The target was a bacterial dihydrofolate reductase (DHFR), the enzyme that reduces dihydrofolate to tetrahydrofolate.

Target sequence: MIGLIWAQARGGVIGADGGIPWHIPEDMKFFRETTAGATVLMGRRTWDSLPPRFRPLPGRTNIVVTRDRSWQADGAEVQHDLTLPDGDVWVIGGGEIYTAALPLADVLAVTEVDAAIEGDTTAPSVPEGFALDDEPGWSESSSGLRYRHLTYRRNH

Starting minibinder, 76 residues: EKEKYKVYEFNLYNINGEKLVTLYAYDDETLDEADLSFAYFLISHGGKGLKVEDIEKEVDEETYEEVKKKVEELLK

The two are predicted to dock like this:
Amino acid sequence: MIGLIWAQARGGVIGADGGIPWHIPEDMKFFRETTAGATVLMGRRTWDSLPPRFRPLPGRTNIVVTRDRSWQADGAEVQHDLTLPDGDVWVIGGGEIYTAALPLADVLAVTEVDAAIEGDTTAPSVPEGFALDDEPGWSESSSGLRYRHLTYRRNH
Amino acid sequence: EKEKYKVYEFNLYNINGEKLVTLYAYDDETLDEADLSFAYFLISHGGKGLKVEDIEKEVDEETYEEVKKKVEELLK
């Protein structure tokens, strides 16, 4: 199973330059449970954005995709293309990797946050061939923000 | 035997120096959970301009139990 997972604000915003992050403990829990024991796959920029303490993501095989054939890092398995291993794989960003992985994806796990955030990066559009499992109502986080978890599955 | 227990405090600050989130940990498992939560938080927000402060402390038993209670409330 190949999945993409991201959280987005209004307008599909998934990145903010020095911006104000939202805090939704329920989404942190969702990410933790969704990716538990899986492989997480990310681009090099996403890996480099993490302070060393936070990489690799614990309890998960971390794959980093980069065009730089000399790049390596402790805790990362390095690939130079989108070669997907056996088992469950969750693509966790960034935007370029999401775009490249979309044609291969079986599942899109999207958290929508009901907040207006200015940002310079947007999530990819959900392509044709995916169907939303359910249309949930909005939930309120303990932090006061409204959110919902949308799961899109590829039609066969 | 004055300081028996180890706890961890993680503080996330925005570019203006304002504290946004504090997470705690008290053992290896909750430490991994806090590390994962902050990694996801940084990934979700592009990571730019955010600072993480991590503080390891040795505390008495009363403080240790208070930290455990806070962590358990967050993990529900």

The site was a largely hydrophobic cleft lined by DHFR M28, F31, L50, F54, L57 and I92, with D27 inside it and R32, R53 and the P21–H23 loop around the rim. The binder laid its first helix along this cleft, while its strands met the edges.

All structures and changes in binding described here were computed, and none was measured experimentally. Each mutant was made from the parent, meaning the best design at that point, and compared with it.

## Mutant 1: E33K

Binder E33, on the first helix, lay against DHFR R32. For binding to DHFR, E33K was predicted to be unfavorable. The mutant could not be placed reliably on the target, so its contacts were unknown. Reversing the charge probably put like charges side by side. The starting design remained the parent.

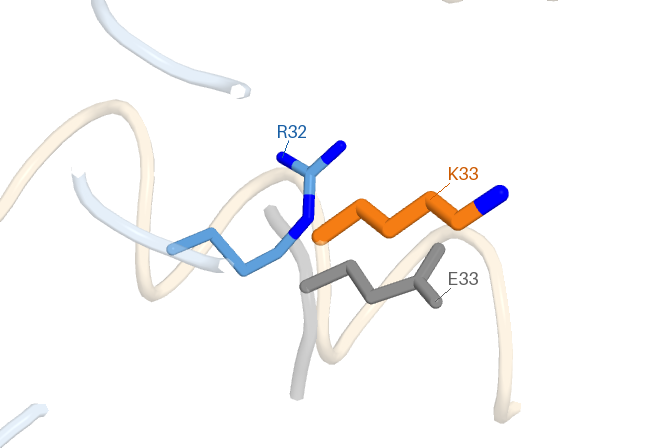
E33K beside DHFR R32, with the old side chain in gray, the new one in orange and the target residue in blue. Throughout, dashed lines are the polar contacts of just the one model drawn; the text counts only contacts that most of the models share.

## Mutant 2: I43T

Binder I43 reached from the first helix to DHFR T46, L50 and I92. Following I43T, the binder was expected to hold DHFR less tightly, and the mutation was dropped. No dependable model of the complex emerged. Threonine, being smaller and more polar, likely suited this mostly nonpolar pocket poorly.

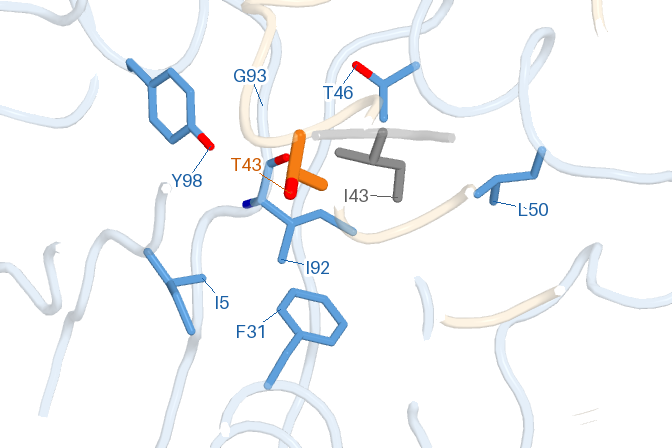
I43T among DHFR residues including F31, T46, L50 and I92.

## Mutant 3: V21F+L74F

Binder V21, on the second strand, touched DHFR H23, while L74, on the binder's second helix, had no consistent contact. In the V21F+L74F variant, predicted recognition of DHFR was better, and it became the parent. F21 met target H23 and M28, and F74 reached target P25 and M28, although binder F41 lost H23. The larger rings plausibly extended the hydrophobic cover around M28, but neither could be credited alone.

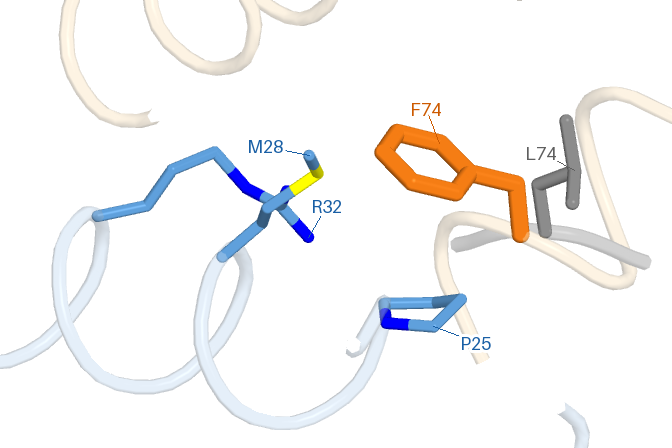
L74F with DHFR P25, M28 and R32.

## Mutant 4: F38W+F41V

On the binder's first helix, F38 rested on DHFR F54, and F41 on DHFR P21 and M28. As a variant of the parent, F38W+F41V was modelled as a much weaker binder and was discarded. Its bound arrangement was uncertain. Tryptophan may have crowded F54, or valine may have left a gap and weakened the helix; the two effects could not be separated.

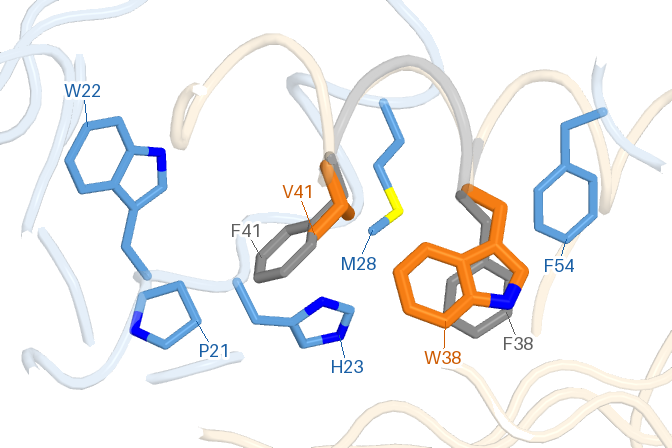
F38W+F41V with DHFR P21, W22, H23, M28 and F54.

## Mutant 5: H45L

Binder H45, late in the first helix, sat against DHFR P21 and W22 and hydrogen-bonded to the W22 backbone. Introducing H45L brought a steep decline in predicted binding, so H45 stayed. The prediction did not settle on a reliable complex. Leucine's side chain cannot hydrogen-bond, and may have covered a polar backbone group without giving it a partner.

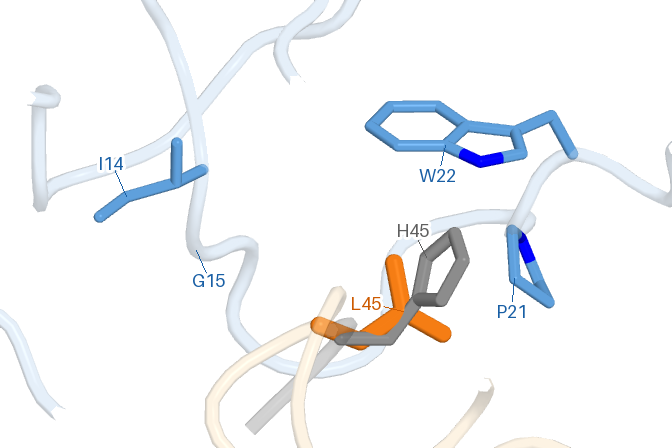
H45L with DHFR I14, G15, P21 and W22.

## Mutant 6: L23K

Binder L23, on the second strand, made no lasting contact with DHFR. The computed verdict on L23K was a probable loss in affinity, and the parent was retained. The lysine only grazed target H23, P25 and M28. Binder F41 regained target H23, but binder F74 and D54 lost their packing with target M28 and R53, respectively. The leucine may have supported the interface from behind.

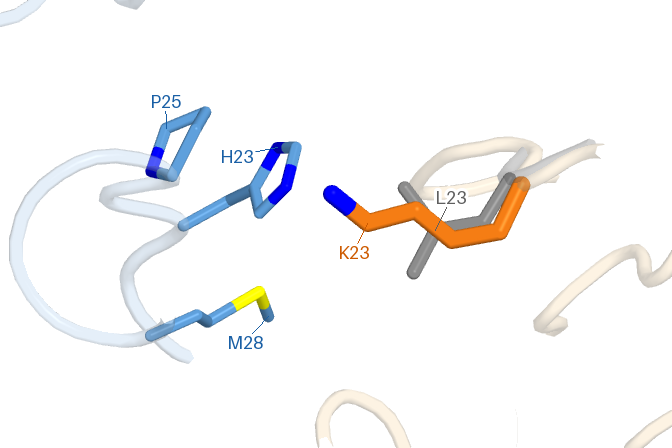
L23K with DHFR H23, P25 and M28.

## Mutant 7: F21V+D35F

Binder F21 touched DHFR H23 and M28, while D35, on the binder's first helix, formed a salt bridge with DHFR R53 and met F54. The prediction for F21V+D35F was unfavorable, and the pair was set aside. F35 lay against target R53, F54 and P58, but V21 held no stable contact. Binder L36, S37 and F74 lost target F31, M28 and P25, respectively. Looser packing around M28 may have been the cost, though neither mutation was tested alone.

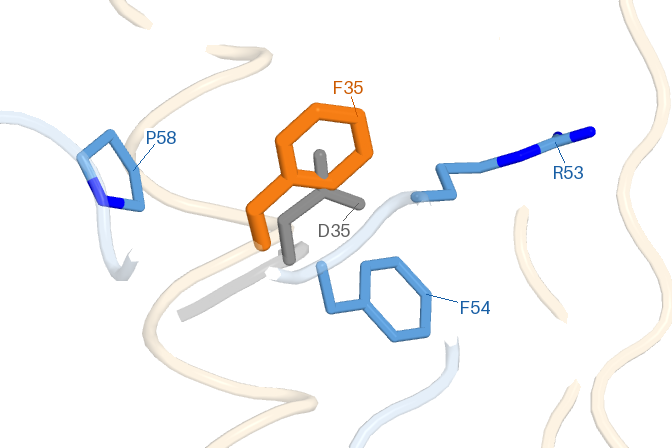
D35F with DHFR R53, F54 and P58.

## Mutant 8: L42V

Binder L42, on the first helix, nestled against DHFR L50, P51 and F54. Following L42V, the binder was expected to bind less tightly, so leucine was kept. Valine touched target S49, L50 and P51 but no longer F54, and binder L36 lost target F31. The shorter, beta-branched side chain may have changed how the helix sat.

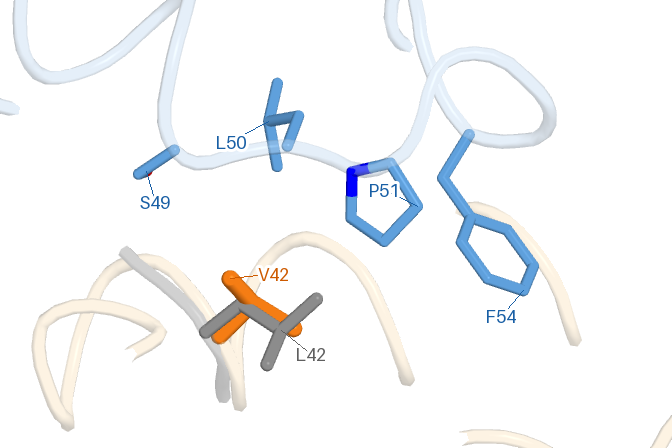
L42V with DHFR S49, L50, P51 and F54.

## Mutant 9: D32F

Binder D32, early in the first helix, touched DHFR P58. In the D32F variant, modelled recognition of DHFR was poorer, and the parent stood. The ring met target P58 and G59, and binder I43 gained target L57, so the contacts did not explain the loss. Aspartate often stabilizes the start of a helix, which may have mattered here.

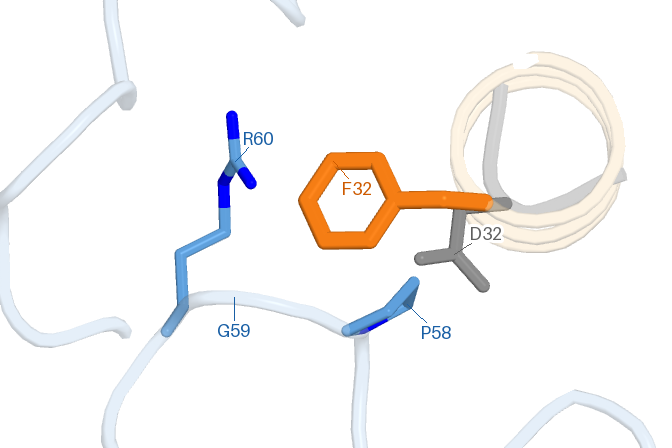
D32F with DHFR P58, G59 and R60.

## Mutant 10: L36I

Binder L36, on the first helix, was surrounded by DHFR F31, R32, L57, P58 and R60. Introducing L36I gave an improvement in predicted binding, and it was carried forward. Isoleucine kept these partners except L57 and added none, leaving the gain without an obvious cause. Its different branching may simply have fitted better.

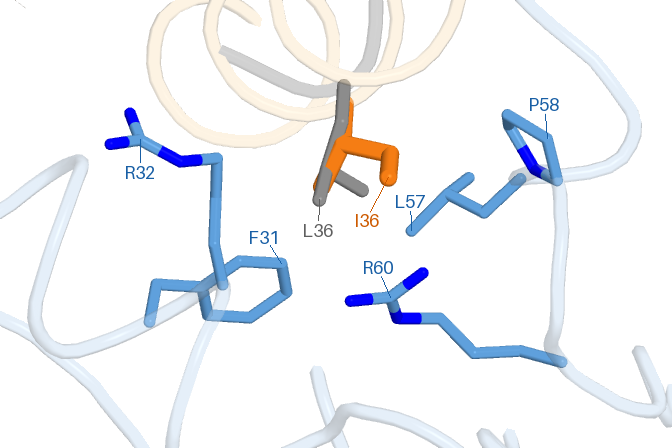
L36I with DHFR F31, R32, L57, P58 and R60.

## Mutant 11: Y40A

Binder Y40 projected from the first helix against DHFR D27, M28 and F31, with a hydrogen bond to D27. The modelling pointed to a probable loss in affinity for Y40A, which was not kept. Alanine touched only target F31, and binder F74 lost target R32. New contacts from binder L31 and I36 to target R53 and L57, respectively, apparently could not replace the ring and its hydrogen bond.

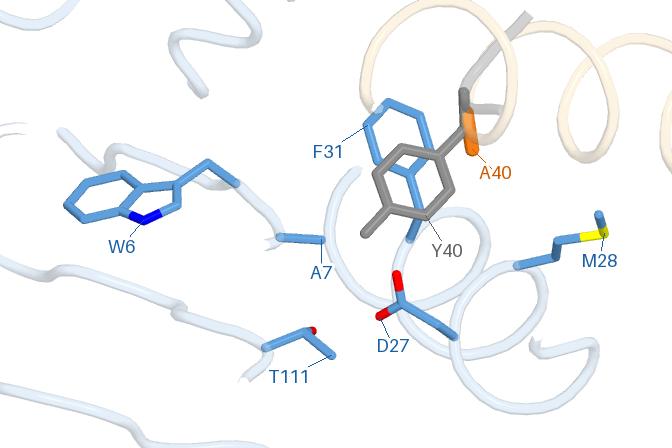
Y40A among DHFR residues including W6, D27, M28 and F31.

## Mutant 12: F21Y

Binder F21 lay across DHFR H23 and M28. F21Y, which adds only a hydroxyl, was computed to be strongly unfavorable and was rejected. Tyrosine kept H23 but lost M28, while binder K48 gained a salt bridge with target D120. The hydroxyl may have been hard to accommodate in a nonpolar setting, although the contact changes hardly accounted for so large a drop.

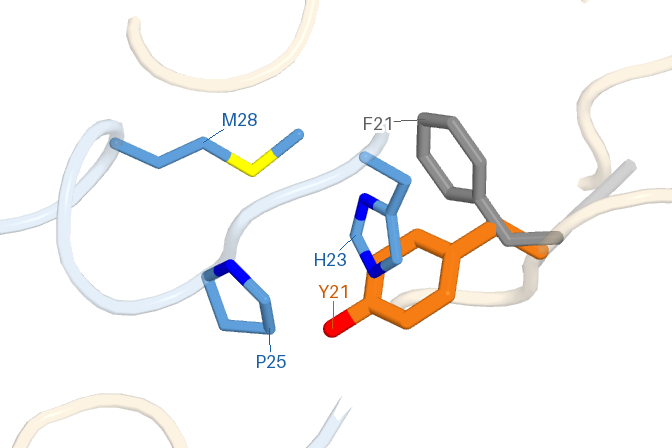
F21Y with DHFR H23, P25 and M28.

## Mutant 13: Y40I

Binder Y40 still hydrogen-bonded to DHFR D27 and leaned on M28 and F31 in the cleft. Relative to the parent, Y40I was predicted to be a far weaker binder, so tyrosine stayed. No trustworthy placement was obtained. Like alanine, isoleucine lacks the ring and hydroxyl, and its bulk near the backbone may also have hindered the seating of the helix.

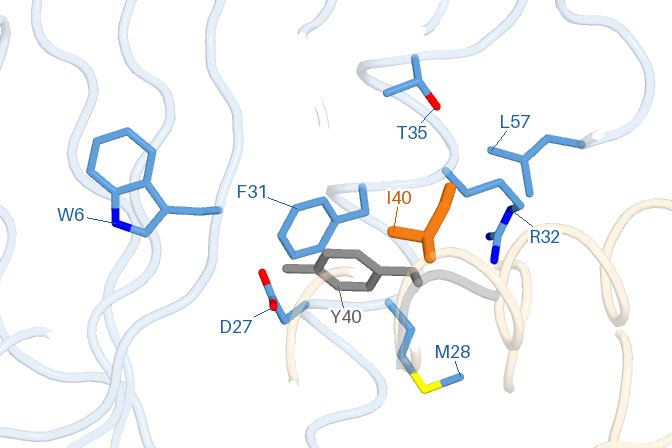
Y40I among DHFR residues including D27, M28, F31 and L57.

## Mutant 14: H45S

Binder H45 contacted DHFR P21 and W22, including the backbone hydrogen bond. Following H45S, the binder was expected to grip DHFR less tightly, and the parent was unchanged. Serine touched only P21, and binder D54 lost its packing against target R53. Together with H45L, this suggested that the position needed both reach and a hydrogen-bonding group.

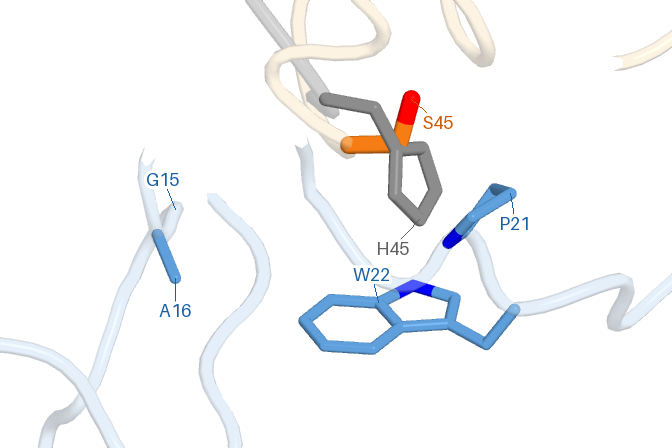
H45S with DHFR G15, A16, P21 and W22.

## Mutant 15: F10K

Binder F10, on the first strand, rested against DHFR R53. In the F10K variant, predicted recognition was poorer, and F10 was retained. The lysine found no steady partner, and binder I43 lost target I92. An aromatic ring can pair favorably with arginine, whereas lysine was probably repelled.

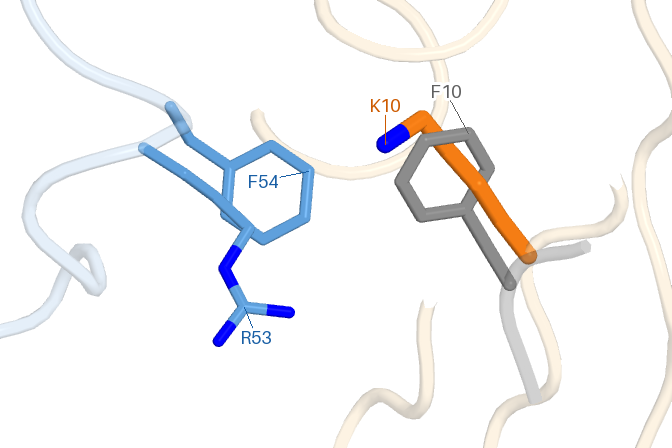
F10K with DHFR R53 and F54.

## Mutant 16: D35I

Binder D35 formed a salt bridge with DHFR R53 and touched the adjacent F54. As a variant of the parent, D35I was modelled as a stronger binder and took its place. Isoleucine gave up the salt bridge and sat against target F54 and P58. Covering this nonpolar patch was probably worth more than an ion pair at the rim.

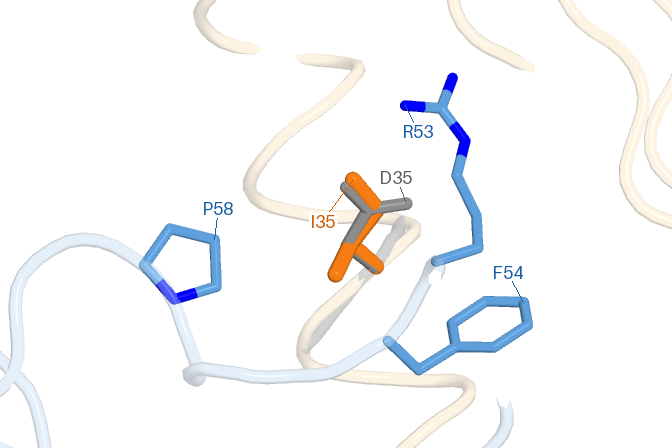
D35I with DHFR R53, F54 and P58.

## Mutant 17: F38M

Binder F38 contacted DHFR F54 from the first helix. Introducing F38M improved computed binding, and this mutant became the parent. Methionine had the same partner, so the contacts offered no explanation. A flexible side chain may have settled against the target's ring more easily than a rigid one.

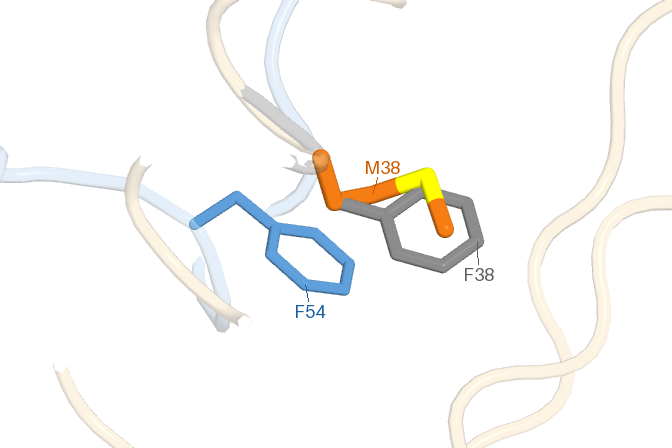
F38M with DHFR F54.

## Mutant 18: F41D+K48T

Binder F41 lay on DHFR P21 and M28, while K48, in a binder loop, had no persistent contact. The computed reading of F41D+K48T was a probable loss in affinity, and neither mutation was kept. D41 met target I20 and M28, and T48 just brushed target G18. Among other shifts, binder A39 lost target L50 and L57. A charge in hydrophobic surroundings was a plausible cause, but a contribution from K48T could not be excluded.

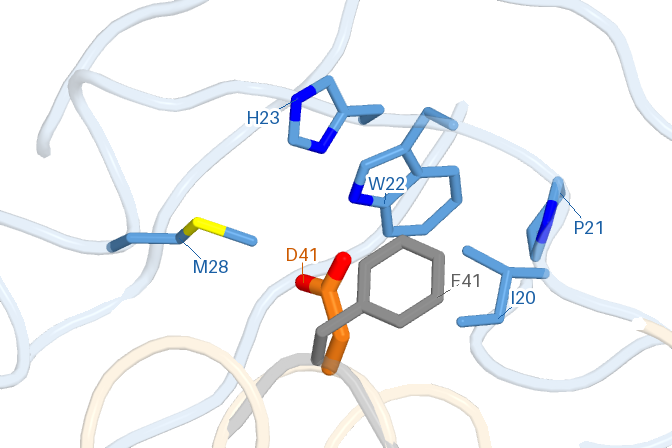
F41D with DHFR I20, P21, W22, H23 and M28.

## Mutant 19: I35M

Binder I35 sat against DHFR F54 and P58. I35M was predicted to have essentially no effect on binding, so the parent was kept. Methionine held these contacts and added target R53, while binder K48 formed a salt bridge with target D17. Either hydrophobic side chain seemed to cover the patch adequately.

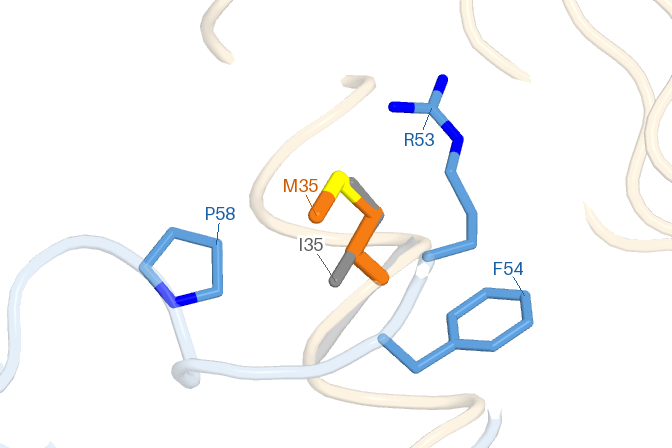
I35M with DHFR R53, F54 and P58.

## Final design

The best design carried V21F+D35I+L36I+F38M+L74F. It was predicted to bind far better than the starting design, with a confidently modelled interface.

Final sequence: EKEKYKVYEFNLYNINGEKLFTLYAYDDETLDEAIISMAYFLISHGGKGLKVEDIEKEVDEETYEEVKKKVEEFLK

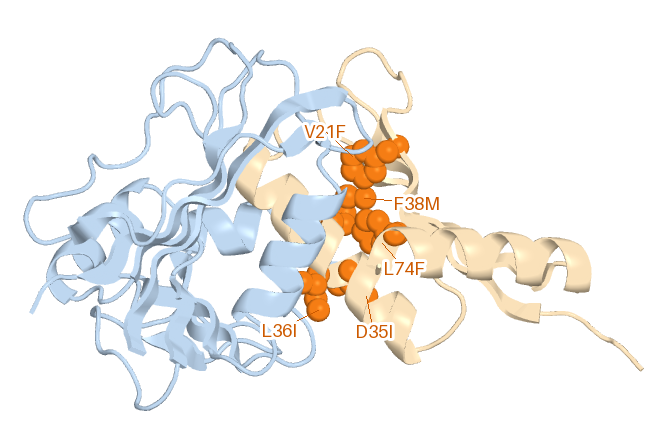
The final complex, with DHFR in pale blue, the binder in pale orange and the side chains that differ from the start as orange spheres.

## What DHFR wanted from a binder

The predictions favored a mostly hydrophobic helix in the cleft, anchored by side chains that could both pack and hydrogen-bond: binder Y40 at target D27, and binder H45 at the target W22 backbone. Around these, they favored binder I36 against target F31 and P58, binder L42 against target L50 and P51, and binder I43 against target T46, L50 and I92.

Near target F54, the preferred binder residues were isoleucine or methionine at 35 and methionine at 38, with binder F10 beside target R53. Target M28 was covered by binder phenylalanines at 21, 41 and 74, although 41 and 74 were changed only in double mutants.

The predictions disfavored lysine facing the target's arginines (binder 10 and 33) or replacing binder L23, smaller side chains at binder 40, 42, 43 and 45, leucine at 45, tyrosine at 21 and phenylalanine in place of binder D32. Overall, they favored side chains of suitable shape and polarity over those that merely touched more of the target.